# A minibinder against the NUDIX enzyme YjhB

A glutamate on a short helix, flanked by a proline and a pair of histidines, marked the binding site on the ADP-ribose pyrophosphatase YjhB from Piscibacillus halophilus. The binder was a helical miniprotein of 68 residues. All structures and outcomes here were computed, and no affinity was measured.

Target sequence: MHIRNSIKAIIIQNHHILLTKNNDGHEFYLCPGGGQDFAESFHETLKRECLEEAGAKVDAGELLFVREYIEDRDGKPGQHAVECYFHCHLLDSQLLEPTEPDKYQVDVEWVPFERLELIHMYPTKLKDYLLQYIKGEPSPVYLGNIN

Starting binder: MKLTEEEKAEIGRRLREMPVETLSEADRIHREVYAELEGRGVDDRGAYAVVFAALSDLYKRADAAESQ

The predicted pose of the binder on its target:
Amino acid sequence: MHIRNSIKAIIIQNHHILLTKNNDGHEFYLCPGGGQDFAESFHETLKRECLEEAGAKVDAGELLFVREYIEDRDGKPGQHAVECYFHCHLLDSQLLEPTEPDKYQVDVEWVPFERLELIHMYPTKLKDYLLQYIKGEPSPVYLGNIN
Amino acid sequence: MKLTEEEKAEIGRRLREMPVETLSEADRIHREVYAELEGRGVDDRGAYAVVFAALSDLYKRADAAESQ
Repeated sequence: MHIRNSIKAIIIQNHHILLTKNNDGHEFYLCPGGGQDFAESFHETLKRECLEEAGAKVDAGELLFVREYIEDRDGKPGQHAVECYFHCHLLDSQLLEPTEPDKYQVDVEWVPFERLELIHMYPTKLKDYLLQYIKGEPSPVYLGNIN
Repeated sequence: MKLTEEEKAEIGRRLREMPVETLSEADRIHREVYAELEGRGVDDRGAYAVVFAALSDLYKRADAAESQ
């Protein structure tokens, strides 16, 4: 079992955040991004994953959050990921067609900030930290093992 | 541009009283409100806070109405 680095993009434009819409029997939203490949930097992972999943050409800004995802399956270890969330800037406001959507991904959607509390987003507690960031309020960078 | 407290209260009241039946209507109103503020050059954190709260309520009302 290995600890996986997952690199996620926070892409904000016009009071909306860009999220992937997913359905595995239930609808849920994720920030675009995914696993770091061998020999990639975090920024290289962000650029590759945003283009593949969302058709988004991005440049990476500041690191905003780090969270751990430590899954427990009936007292046994499951998945373990370190997720790094970067503020990203769109280089082109027009999105391309995604080439490598994730397994459960059904769409890429601009979600208004005011709708965040109505959607199911993973990690769920990230919504509060995103809203703090959007309002210019301080928040910790390291969020711990949250969901 | 800063707004007076009366102007902020009026924007909030108007949005809270605005009828809405669908999420698509809420999306249209969302676009129009922010376009108006930005087109007027509003640079007032209090005004954006009032709008955020009122639009959050608008989306809740739209979601409830659409679920009927």

The binder's second and third helices met this glutamate, E114, and its neighbours. Each trial mutated the binder and was compared with the template, the best design up to that point.

## Trial 1: S56E

Binder S56, on helix 3, only grazed target E114. The mutation was predicted to benefit binding, and the variant became the template.

E56 packed against E114, although it lay near the like charge of target E117. Binder Y48 lost contact with target H15, and binder K60 lost its packing and salt bridge with E117. The longer side chain's packing may have outweighed these costs.

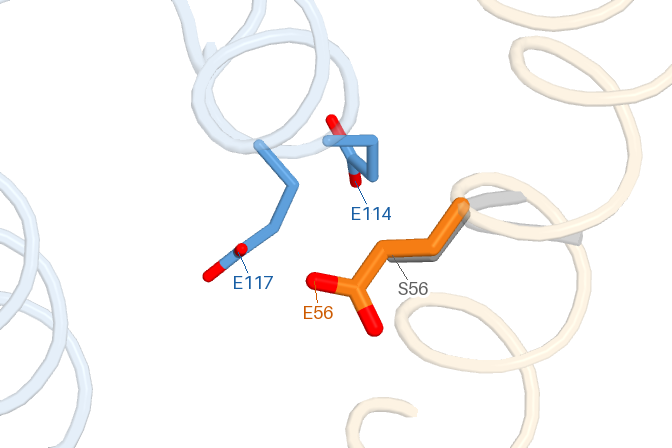
S56E beside target E114 and E117, with the old side chain gray, the new one orange and target residues blue. Each close-up shows one of several predicted models, with close polar atoms joined by dashes; the description keeps to bonds found in a majority of the models.

## Trial 2: Y34F+L55Q+E56D

Binder Y34, on helix 2, packed against target H15 and E114 and hydrogen-bonded to E114, while L55 and E56 leaned on E114 from helix 3. The predicted binding verdict was much worse.

The variant could not be placed reliably on the target. It had lost a hydroxyl, made a leucine polar and shortened an acid, and this trial could not separate those effects.

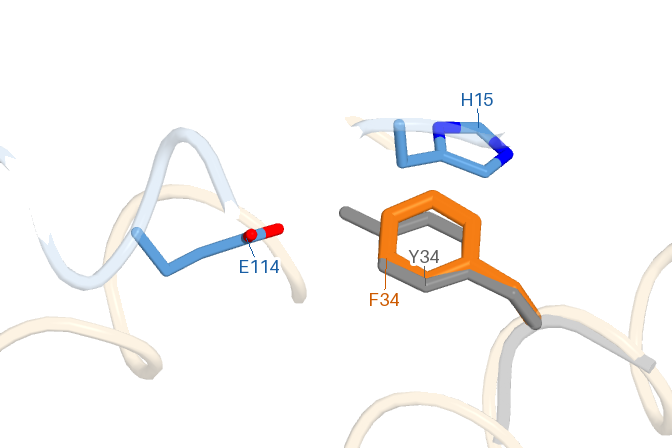
Y34F near target H15 and E114, laid onto the template's pose.

## Trial 3: E56R+Y59Q+K60A

On binder helix 3, E56 packed against target E114, Y59 covered P112, E114 and R115, and K60 brushed L118. Modelled engagement with the target faded sharply.

No dependable complex emerged. Losing the broad ring at 59 was a plausible cause, though the other mutations may have contributed.

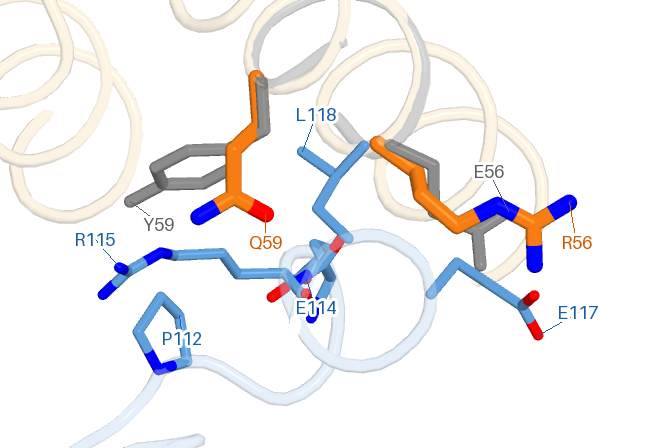
Y59Q and E56R by target P112, E114, R115, E117 and L118, overlaid on the template's pose.

## Trial 4: Y34F

Binder Y34 offered its ring to target H15 and E114 and its hydroxyl to E114. The takeaway was that predicted binding deteriorated severely.

The binding mode became uncertain. Phenylalanine lacks only the hydroxyl, so the hydrogen bond to E114 was probably essential. This loss alone could have explained trial 2.

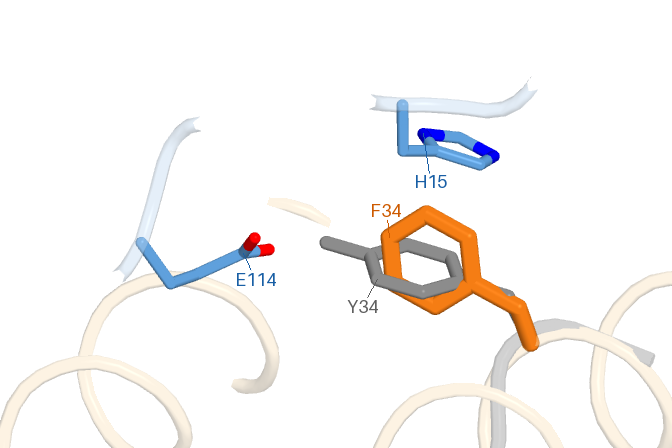
Y34F with target H15 and E114, superposed on the template's pose.

## Trial 5: Y34A

This mutation replaced the same binder tyrosine, which lay against target H15 and E114, with alanine. The variant was predicted to be a far weaker binder than the template.

Again no placement was reliable. Alanine offered neither ring nor hydroxyl, consistent with a need for a hydrogen-bond donor here.

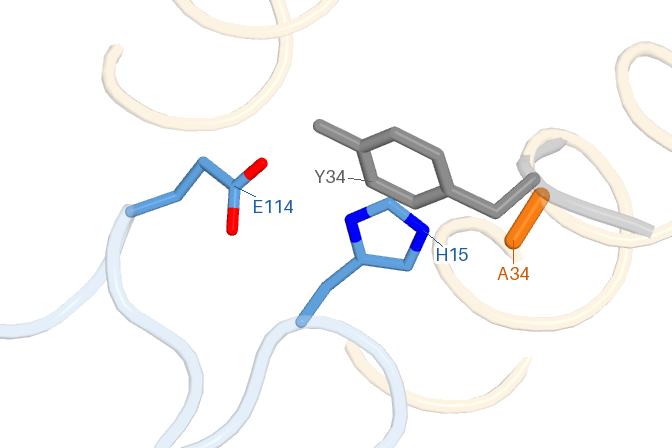
Y34A near target H15 and E114, laid onto the template's pose.

## Trial 6: Y59S

Binder Y59 spread across target P112, E114 and R115. Serine in its place was predicted to be highly detrimental to binding.

The model found no convincing arrangement. Serine kept a hydroxyl but was presumably too small to cover the proline and the neighbouring side-chain carbons.

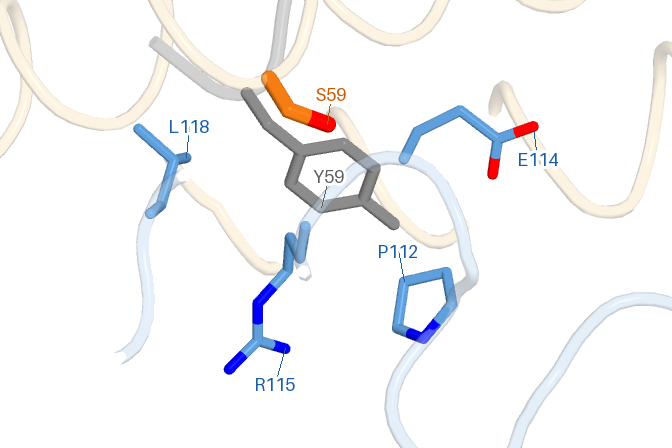
Y59S beside target P112, E114, R115 and L118.

## Trial 7: Y59L

Leucine was tried next in place of the binder ring covering target P112, E114 and R115. The computed verdict was a steep drop in binding.

The complex was again poorly defined. Hydrophobicity alone seemed insufficient, which suggested that this patch suited a flat aromatic face better than a branched chain.

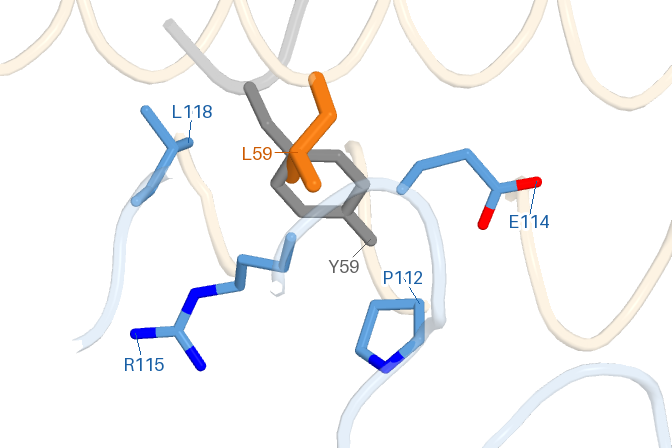
Y59L beside target P112, E114, R115 and L118.

## Trial 8: E38V+E56R+Y59R

Binder E38, on helix 2, hydrogen-bonded to target H15, E56 packed against E114, and Y59 spanned P112, E114 and R115. Engagement was predicted to weaken greatly.

No trustworthy structure was obtained. Valine could not keep the hydrogen bond, and R59 would have brought positive charge near target R115. Given trials 6 and 7, losing the ring might have sufficed.

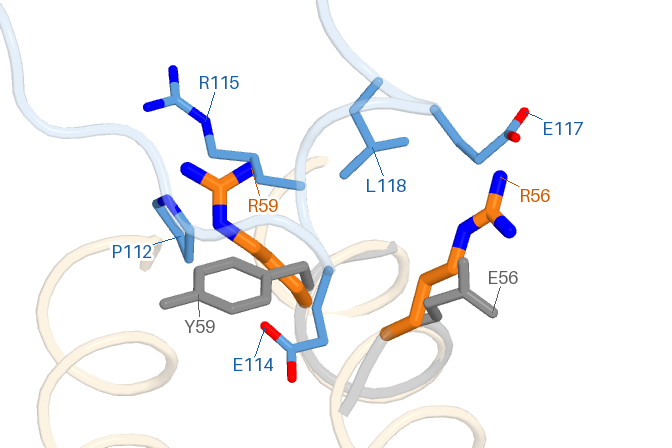
Y59R and E56R by target P112, E114, R115, E117 and L118, overlaid on the template's pose.

## Trial 9: E38V+L55Y+K60A

Binder E38 bonded to target H15, L55 rested on E114, and K60 lightly touched L118. The takeaway was a large loss of predicted binding.

The variant had no settled position despite keeping both Y34 and Y59. Crowding by tyrosine at 55 or the missing bond to H15 could have been responsible, but no mutation was isolated.

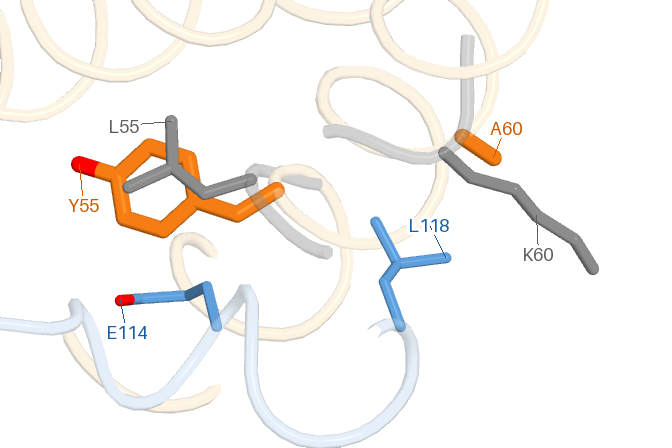
L55Y and K60A near target E114 and L118, superposed on the template's pose.

## Trial 10: E56K

Binder E56 packed against target E114, close to the similarly charged E117. The variant was about equal to the template in predicted binding and was not carried forward.

K56 still packed against E114 and formed a salt bridge with E117, and binder K60 regained its own bridge to E117. Since these brought no clear gain, packing at 56 probably mattered more than charge. Salt bridges near solvent often add little.

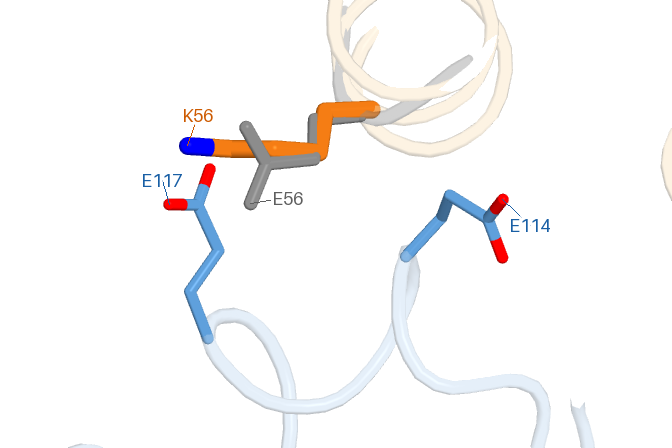
E56K beside target E114 and E117.

## Trial 11: L55G

Binder L55 packed against target E114. Glycine there was predicted to be detrimental to binding, and the template stayed unchanged.

G55 hardly reached E114. Elsewhere, binder D27 and R31 gained hydrogen bonds to target H16, and R31 also packed against it. These apparently did not offset the lost leucine, and glycine may also have loosened the helix.

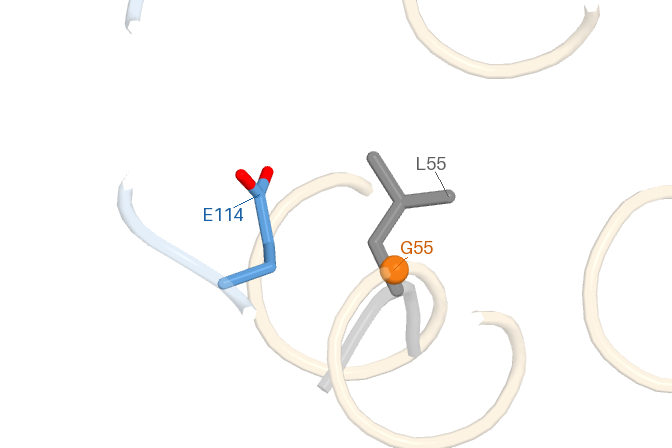
L55G beside target E114.

## Trial 12: H30L+E56V+Y59F

Binder H30, on helix 2, packed against target P112 and hydrogen-bonded to E114. E56 lay on E114 near E117, and Y59 covered P112, E114 and R115. The predicted verdict was improved binding, and all three mutations entered the template.

L30 gave up the hydrogen bond but packed against both P112 and E114. V56 kept its contact with E114 without a negative charge, and F59 kept all the tyrosine's packing partners, suggesting that the hydroxyl at 59 was dispensable. Binder D27 and R31 also hydrogen-bonded to target H16, with R31 packing against it. Better nonpolar packing may explain the gain, but no single mutation could be credited.

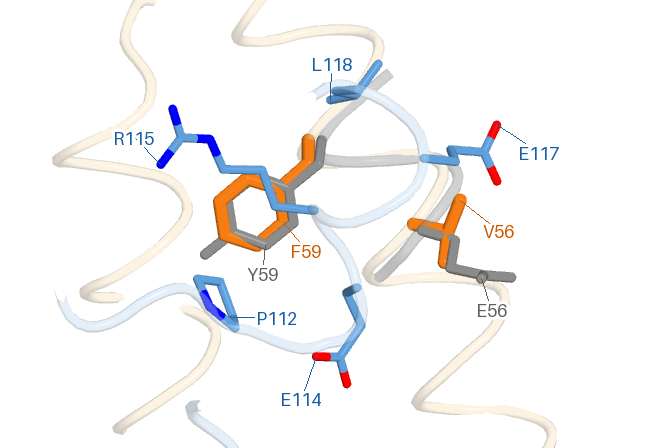
Y59F and E56V by target P112, E114, R115, E117 and L118.

## Trial 13: L30K+E38R+L55H

Binder L30 packed against target P112 and E114, E38 bonded to H15, and L55 rested on E114. Computed engagement fell away steeply.

The model could not position the variant with confidence. Two leucines had become polar and the charge facing H15 was reversed, any of which might have disrupted the fit.

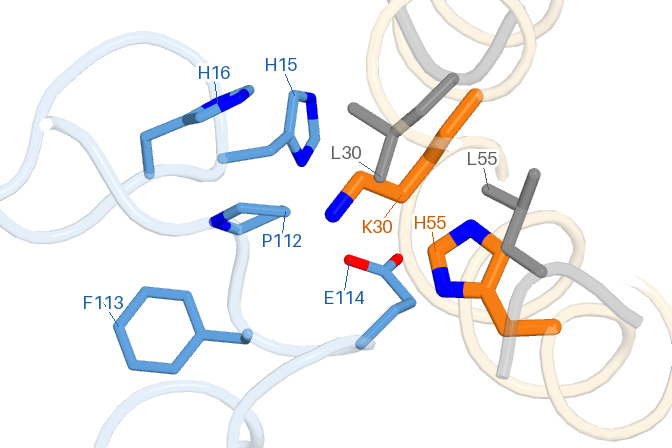
L55H and L30K by target H15, H16, P112, F113 and E114, laid onto the template's pose.

## Trial 14: F59K

Binder F59 covered target P112, E114 and R115. The takeaway for lysine was that predicted binding deteriorated drastically.

No credible complex formed in the model. Like serine and leucine, lysine lacked the aromatic face this patch seemed to need, and it may also have been repelled by R115.

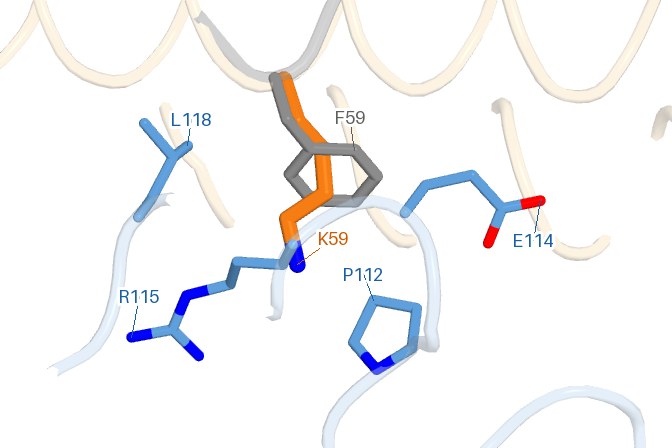
F59K beside target P112, E114, R115 and L118.

## Trial 15: Y34F

In the updated template, binder Y34 still packed against target H15 and E114 and hydrogen-bonded to E114. The variant was expected to be a far weaker binder than the template.

As in trial 4, its placement was unreliable. The added nonpolar side chains apparently could not substitute for the hydroxyl.

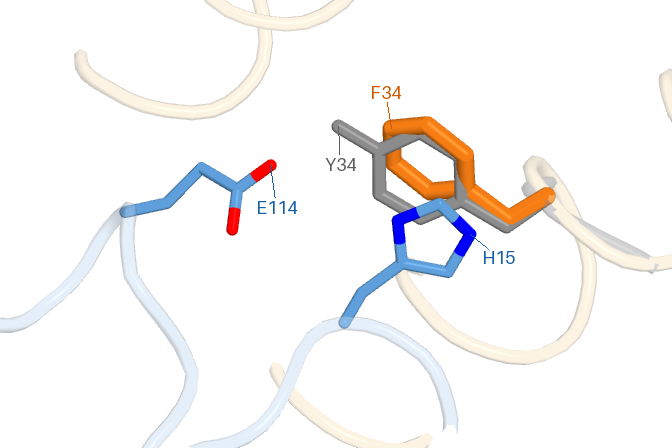
Y34F with target H15 and E114, overlaid on the template's pose.

## Trial 16: Y34L+F52P+V56I

Binder Y34 contacted target H15 and E114. On helix 3, F52 packed against F113, E114 and L131, and V56 against E114. Together the mutations were predicted to be severely detrimental to binding.

The binding mode was unresolved. Losing the Y34 hydroxyl could have been enough, and proline would likely have distorted helix 3 while removing a ring. The effect of V56I remained unknown.

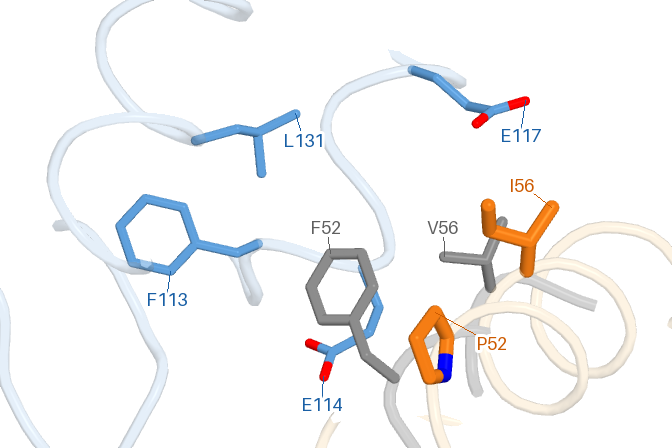
F52P and V56I by target F113, E114, E117 and L131, superposed on the template's pose.

## The overall best design

The best design came from trial 12 and differed from the start by H30L+S56V+Y59F. Its predicted binding was far better than the start's, with a confidently modelled interface.

Final binder: MKLTEEEKAEIGRRLREMPVETLSEADRILREVYAELEGRGVDDRGAYAVVFAALVDLFKRADAAESQ

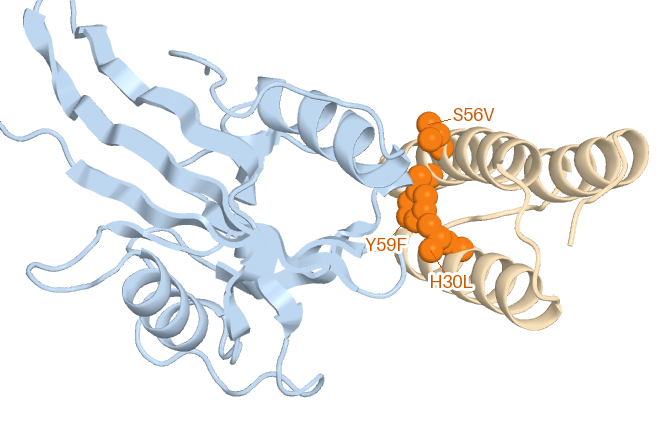
The final complex, with the target pale blue, the binder pale orange and side chains that differ from the start as orange spheres.

## What the target wanted

The predictions favored a binder that surrounded target E114, packing against its side chain while donating a hydrogen bond to it. Binder Y34 supplied that bond and tolerated neither phenylalanine nor alanine. Position 59 needed an aromatic ring, tyrosine or phenylalanine, over target P112, E114 and R115.

Around these, the best model had nonpolar binder side chains at L30, L55 and V56, with F52 reaching target F113 and L131. Position 56 also accepted glutamate or lysine. At the rim, binder D27 and R31 met target H16, E38 met H15, and K60 paired with E117, though their individual value was untested.

The predictions argued against removing the hydroxyl at 34, putting a non-aromatic residue at 59 or glycine at 55, and relying on extra salt bridges to E117 for stronger binding.